Q: An arginine on one of the target's helices is flanked by two loops of this nanobody. The target is a bacterial SDR family NAD(P)-dependent oxidoreductase.

Its sequence is: MDLGLKNKIAVITGGSIGIGYAVAQAFAREGVHLALCARGEERVREVAQTISREYGVKAVGVRADVSKAEDINNFVKEIEKEFGEIDILVNNAGTGSAEKIGSLSNSVGEEKRKQI

The starting nanobody is: QVQLVESGGGVVQAGGSLRLSCAASGSSFTIFAMAWYRQAPGNVRRLVAAINTNSGFTNYEDSVRGRFTISRDNAENTVSLQMNSLKPEDTAIYYCNVRRVDGGSLPDSESWGQGTQVTVSS

Backbone model:
């Protein structure tokens, strides 16, 4: 089934382990490009590189503690630099960061996929 | 249950071209990514190029960008690697890799070809 997700841009907070990682993999299968954040810098960068390599998508990993506004601001800057606007936000880490990240949303034709 | 058949390797002079091909066969699976890796003597196997079968997006190792082109044929479940402007440092065993979902469930599975030698003489 074609879900119409190919080449969309998804941001996943807490995407280096657990459910966040599983969601990242599911999106990557569909050809969705990813920006991931997590507190462990080496792990989130390695995960992004692995997904990019294994699924043939663009994936970037950025260290961020989503409870810290400065980290979220930096993450938003990196997303904007790498992708511009985003299509999908999965706020897996469960903080109030979604508003700032969501400001990068494309206002036309946006599609969203709930966390599995 | 997935069989991968690689072809197209060989010996070529620097500046030359080769086209590698890998056909995937079997049933009860959906391939979502195909790739070529290479392994030079004494080194780890490293990605050369990958393609997502849904989006067609491609990734390349920096050293091959602009010289190599990965492509797929959906009807034949085939991935190819066109290698132009070959250099001696491209000498390696090239491996086909596919990633697939068997029956639609996680985790994903991967399969590797047996490898095909590419030798670039100066």
């Amino acid at each position: 089934m074609d879900l119409g997700l190919k080449n969309k841009i998804a941001v996943i907070t807490g995407g280096s382990i657990g459910i966040g990682y599983a969601v990242a993999q599911a999106f990557a299968r569909e050809g969705v490009h990813l920006a991931l954040c997590a507190r462990g810098e080496e792990r989130v960068r390695e995960v992004a590189q692995t997904i990019s390599r294994e699924y043939g998508v663009k994936a970037v990993g950025v260290r961020a503690d989503v409870s810290k506004a400065e980290d979220i601001n930096n993450f938003v800057k990196e997303i904007e630099k790498e992708f511009g606007e985003i299509d999908i936000l999965v706020n897996n880490a469960g903080t109030g960061s979604a508003e700032k990240i969501g400001s990068l949303s494309n206002s036309v034709g946006e599609e969203k996929r709930k966390q599995i | 249950q997935v069989q991968l058949v690689e072809s197209g390797g060989g010996v070529v002079q620097a500046g030359g071209s080769l086209r590698l091909s890998c056909a995937a066969s079997g049933s009860s699976f959906t391939i979502f990514a195909m790739a070529w890796y290479r392994q030079a003597p004494g080194n780890v196997r490293r990605l050369v190029a990958a393609i997502n079968t849904n989006s067609g997006f491609t990734n390349y190792e920096d050293s091959v960008r602009g010289r190599f082109t990965i492509s797929r044929d959906n009807a034949e479940n085939t991935v190819s690697l066109q290698m132009n402007s070959l250099k001696p440092e491209d000498t390696a065993i090239y491996y086909c890799n596919v990633r697939r979902v068997d029956g639609g469930s996680l985790p994903d599975s991967e399969s590797w070809g047996q490898g095909t030698q590419v030798t670039v003489s100066s």

How do they meet?

A: With each chain numbered sequentially, rather than by an antibody scheme, that arginine is target Arg29. The binder's CDR1 and CDR3 contact it and target Tyr55, CDR2 lies along neighboring loops, and the framework touches target Arg53. Every structure and every verdict on binding here comes from computation, not measurement.

Q: What does changing binder Phe32 to Leu do?

A: It is predicted to bind worse. This CDR1 ring rests against target Arg29 and Tyr55. Leucine may fit them less well, but the variant has no reliable pose to show it.

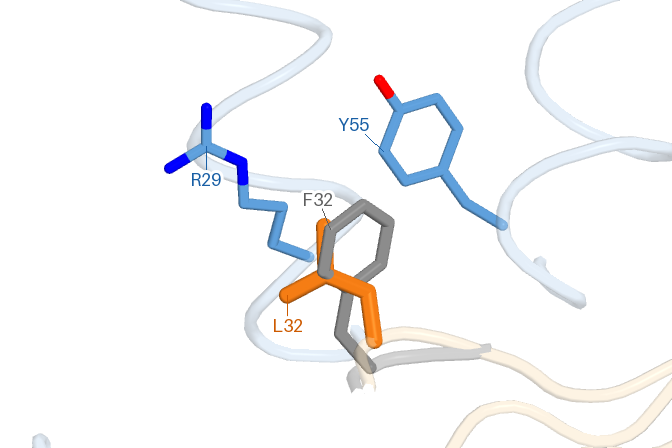
Phe32 to Leu overlaid on the earlier pose, with the old side chain gray, the new one orange, and target Arg29 and Tyr55 blue. Only one of the repeated predictions is pictured each time, with dashes for its possible hydrogen bonds; the text follows the consensus of the predictions, so the two can differ.

Q: And Asn59 to Tyr with Val101 to Glu?

A: The pair ranks worse. In CDR2, Asn59 hydrogen-bonds to target Ser52 and Val57, while Val101 in CDR3 touches target Arg29. The variant cannot be placed with confidence, and either substitution could be responsible.

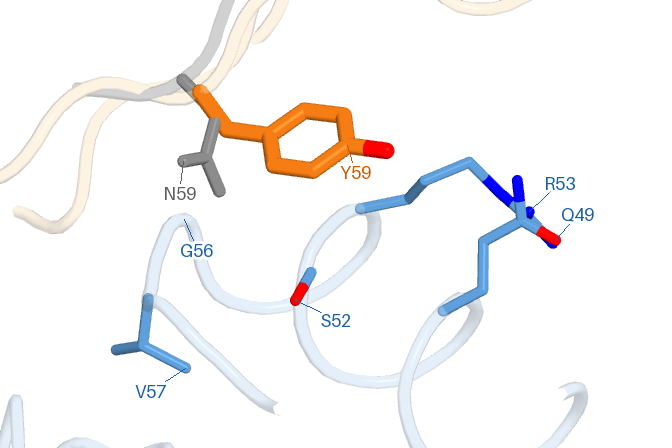
Asn59 to Tyr, with target Ser52, Arg53 and Val57.

Q: What about Ser55 to Thr, Phe57 to Leu and Ser105 to Thr?

A: That is a large predicted loss. In CDR2, Ser55 sits against target Gly31, and Phe57 covers target His33, Val57 and Lys58. Ser105 in CDR3 only grazes target Arg29. The new pose is uncertain, but crowding at the glycine or losing the flat ring could explain the result.

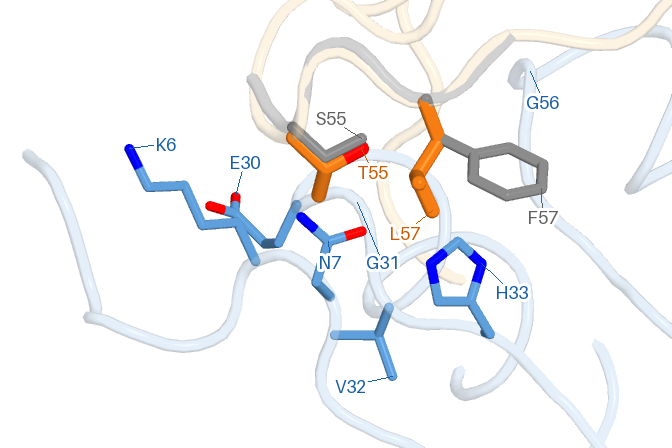
Phe57 to Leu and Ser55 to Thr, overlaid near target Gly31 and His33.

Q: How do Thr53 to Val, Asn54 to Lys and Phe57 to Tyr fare?

A: Predicted affinity is higher, and this CDR2 variant becomes the incumbent, the design that further substitutions build on. Lys54 trades asparagine's hydrogen bond to the target's Arg29 backbone for a salt bridge with target Glu30. Tyr57 keeps the ring's contacts, and position 53 has no steady partner either way. The charge pair is a plausible cause, though it is not isolated.

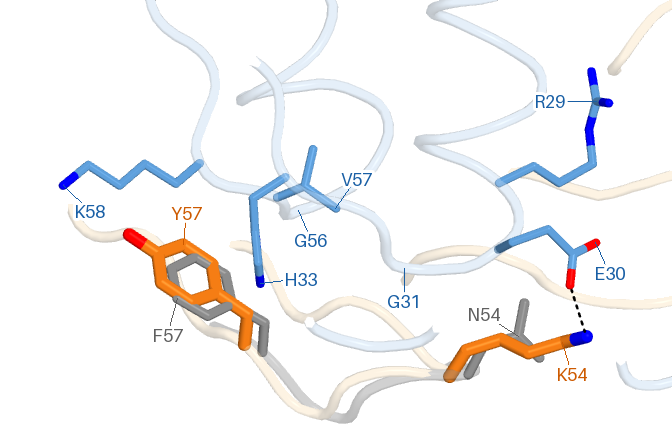
Phe57 to Tyr and Asn54 to Lys, with target Glu30, His33, Val57 and Lys58.

Q: What happens with Lys54 to Tyr plus Asn59 to Tyr?

A: They are expected to hurt. Tyr54 reaches target Met1 and Asp2 but cannot form the salt bridge. Tyr59 leans on target Ser52 and Arg53 without asparagine's hydrogen bonds. The added packing apparently does not repay those polar losses.

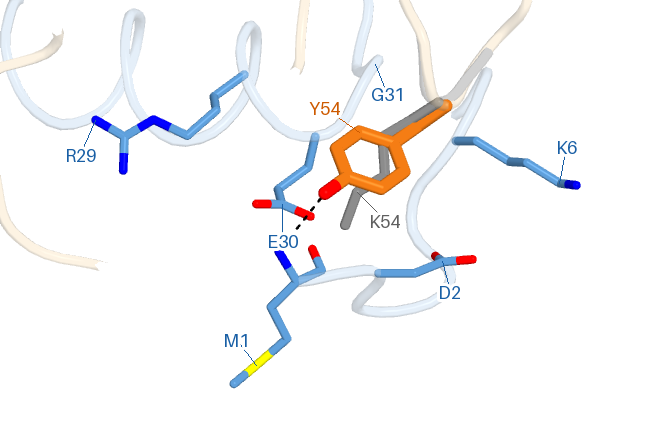
Lys54 to Tyr, with target Met1, Asp2 and Glu30.

Q: And Phe32 to Ile?

A: It ranks better and is carried forward. In the previous incumbent, Phe32 touches only target Arg29, whereas Ile32 also reaches target Tyr55. In CDR3, Arg99 gains a hydrogen bond to the target's Glu54 backbone, and Leu106 settles against target Arg29. Since leucine ranks worse at position 32, shape may matter more than hydrophobicity, although that variant has a different CDR2.

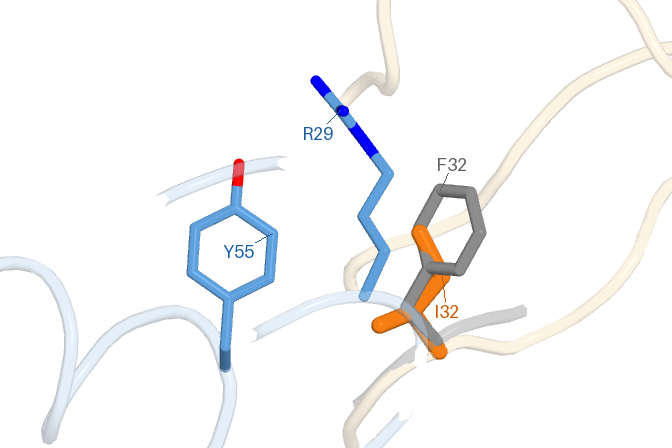
Phe32 to Ile, with target Arg29 and Tyr55.

Q: What does Asn52 to Asp do?

A: It is predicted to bind far worse. This CDR2 asparagine hydrogen-bonds to the target backbone at Ala28 and Tyr55 and nestles against target Gly56 and Val57. No dependable pose emerges with aspartate. It is similar in size but charged and unable to donate hydrogen bonds, so it probably suits backbone carbonyls poorly.

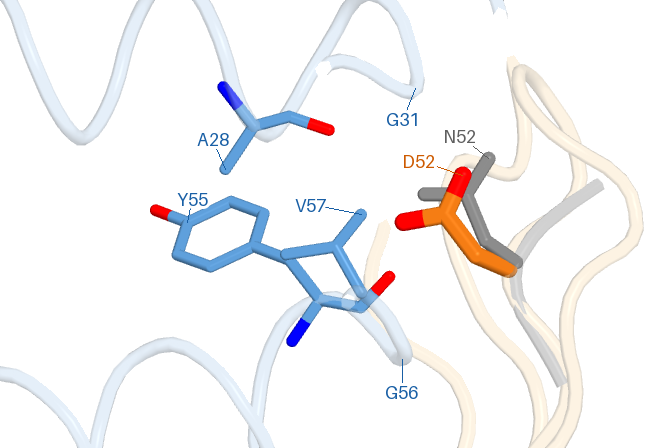
Asn52 to Asp, overlaid near target Ala28, Tyr55 and Gly56.

Q: How about Tyr57 to Arg?

A: Predicted affinity is far lower. Tyrosine lies across target His33, Val57 and Lys58, while the variant's placement is unresolved. A flexible cation is presumably a poor substitute for a ring beside that lysine.

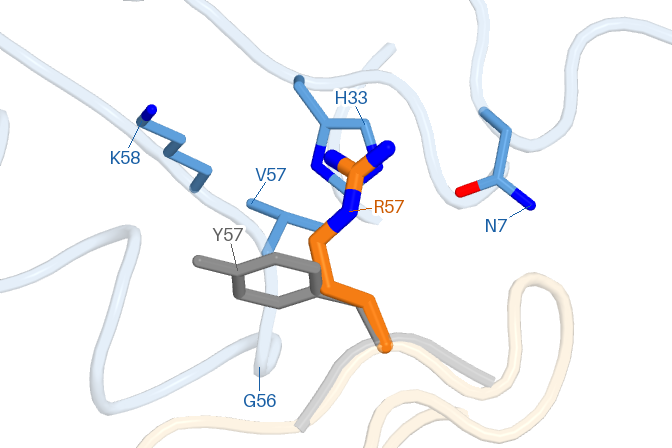
Tyr57 to Arg, overlaid near target His33, Val57 and Lys58.

Q: And Ile51 to Tyr with Leu106 to Glu?

A: The ranking is essentially unchanged, so the incumbent stays. Either residue at CDR2 position 51 merely brushes target Gly56. Glu106 gives up leucine's packing against target Arg29 and forms no salt bridge there, despite its opposite charge.

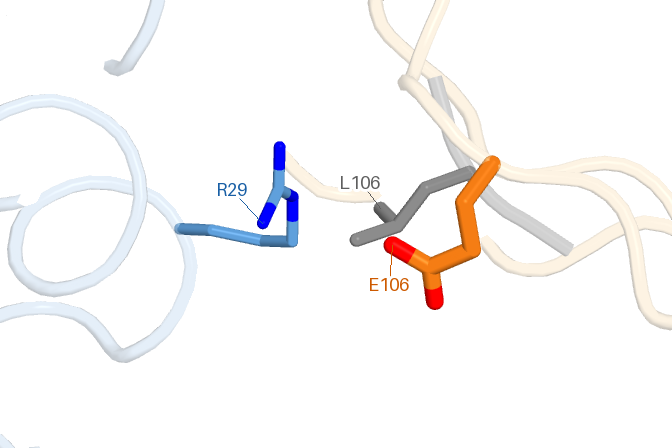
Leu106 to Glu, with target Arg29.

Q: What about Tyr57 to His?

A: It is a predicted loss. The binder adopts a different pose, in which His57 leaves tyrosine's three partners and only skims target Glu80. The smaller, more polar ring may be unable to hold the original patch.

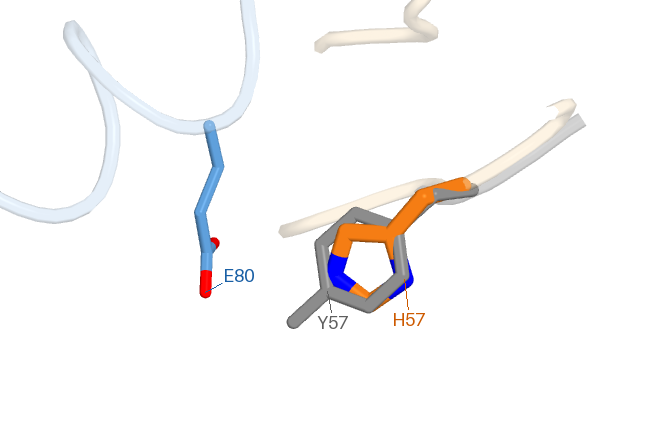
Tyr57 to His near target Glu80, with the old binder laid onto the new pose.

Q: How do Ala50 to Gln and Lys54 to Gln fare?

A: They rank far worse. In CDR2, Ala50 hardly reaches target Arg53 and Gly56, whereas Gln50 presses on both and hydrogen-bonds to that arginine's backbone. But Gln54 loses the salt bridge to target Glu30, framework Leu47 loses target Arg53, and binder Asn52 loses target Ala28 and Val57. The new contacts seem to cost more valuable ones.

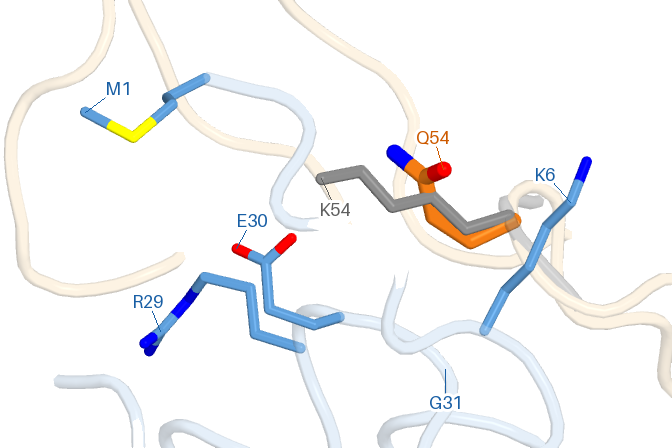
Lys54 to Gln, with target Arg29, Glu30 and Gly31.

Q: And Ile51 to Leu with Ser55 to Asp?

A: They are expected to hurt badly. Ile51 scarcely meets the target, but Ser55 lies against target Gly31 and hydrogen-bonds through its own backbone to target Asn7. That makes aspartate the likelier cause, though the variant has no trustworthy pose to check.

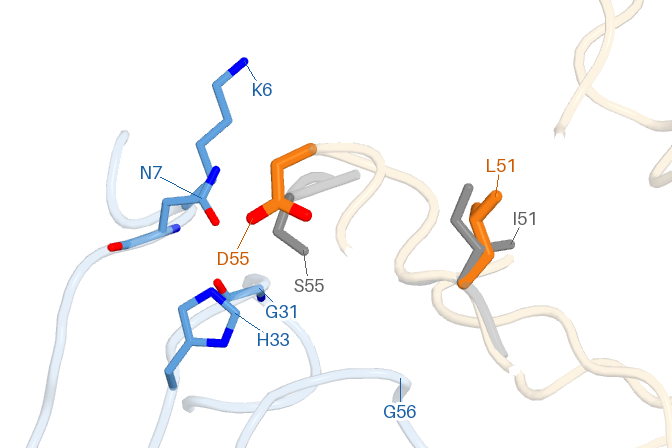
Ser55 to Asp and Ile51 to Leu, overlaid near target Asn7, Gly31 and Gly56.

Q: What happens with Ile32 to Phe plus Arg100 to Tyr?

A: Predicted affinity is about level, and neither is kept. Phe32 loses target Tyr55, and the hydrogen bonds from binder Ser55 to target Asn7 and from binder Arg99 to the target backbone disappear. Binder Asp108 gains packing against target Arg29. Position 100 in CDR3 has no steady contact either way, so the contacts do not clearly explain the tie.

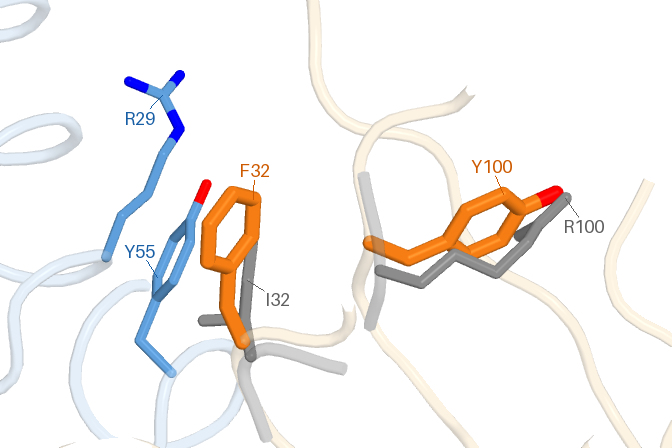
Ile32 to Phe and Arg100 to Tyr, with target Arg29 and Tyr55.

Q: How about Lys54 to Arg with Arg99 to Lys?

A: The variant is predicted to bind worse. Arg54 forms salt bridges with both target Asp2 and Glu30, and CDR3 gains contacts with target Arg29 and Ala22. Lys99 keeps the salt bridge to target Glu54 but drops the hydrogen bond to its backbone. That loss may matter, but the contacts alone would not foretell this outcome.

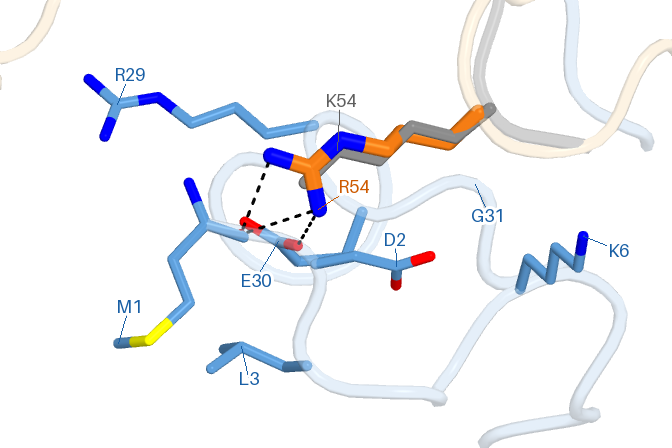
Lys54 to Arg, with target Met1, Asp2 and Glu30.

Q: And Arg100 to Tyr with Leu106 to Lys?

A: This is a predicted gain, and the variant becomes the incumbent. Neither new side chain touches the target steadily. Leucine's contact with target Arg29 goes, as does that between binder Ile32 and target Tyr55. Binder Glu110 no longer sits near target Glu54, which may ease repulsion, but the gain is otherwise unexplained.

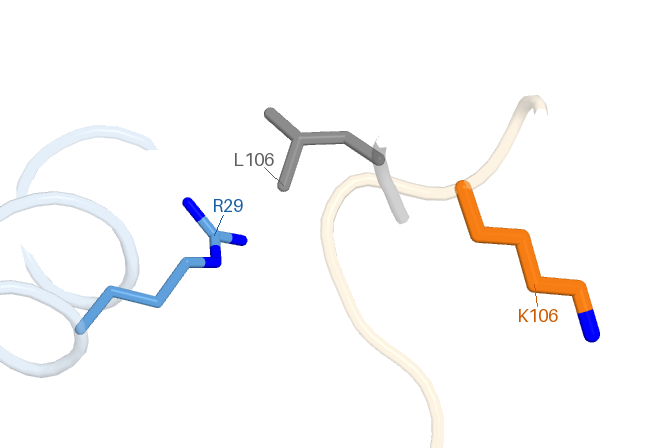
Leu106 to Lys, with target Arg29.

Q: What about Ser55 to His with Arg99 to Lys?

A: It ranks far worse. Histidine may crowd the spot where serine meets target Asn7 and Gly31, and lysine may again miss arginine's bond to the target's Glu54 backbone. Without a credible pose, both remain guesses.

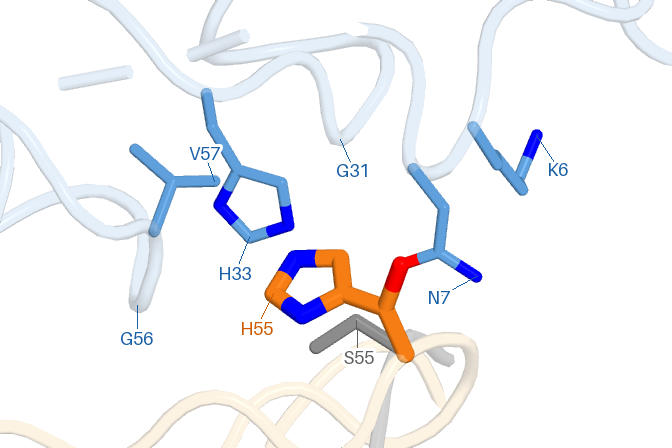
Ser55 to His, with target Asn7, Gly31 and His33.

Q: Which design is best overall?

A: The incumbent carrying Phe32 to Ile, Thr53 to Val, Asn54 to Lys, Phe57 to Tyr, Arg100 to Tyr and Leu106 to Lys. It ranks far better than the start, and its interface is confidently predicted.

Its sequence is: QVQLVESGGGVVQAGGSLRLSCAASGSSFTIIAMAWYRQAPGNVRRLVAAINVKSGYTNYEDSVRGRFTISRDNAENTVSLQMNSLKPEDTAIYYCNVRYVDGGSKPDSESWGQGTQVTVSS

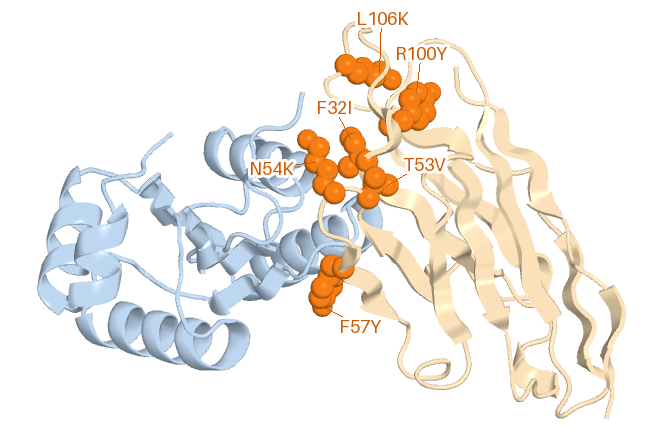
The final complex, with the target pale blue, the binder pale orange and the substituted side chains as orange spheres.

Q: So what does this target want from a binder?

A: The predictions favor a closely fitted CDR2. Single substitutions give the clearest support for Asn52, which hydrogen-bonds to the target backbone, and for a six-membered aromatic ring at 57 over target His33, Val57 and Lys58. Combined substitutions suggest lysine at 54 facing target Glu30, a small serine at 55 beside target Gly31, and asparagine at 59 bonding to target Ser52.

Elsewhere they favor Ile32 against target Arg29 and Arg99 paired with target Glu54. Tyr100 and Lys106 are favored together, without steady contacts. Binder Asp108 holds target Arg29 and Tyr55, while binder Ala33 and Leu47 add packing, though no variant tests these three.

The predictions argue against aspartate at binder position 52, arginine or histidine at 57 and leucine at 32. Less certainly, they also discourage larger residues at 50, 55 or 59, lysine at 99, and extra contacts that displace existing hydrogen bonds.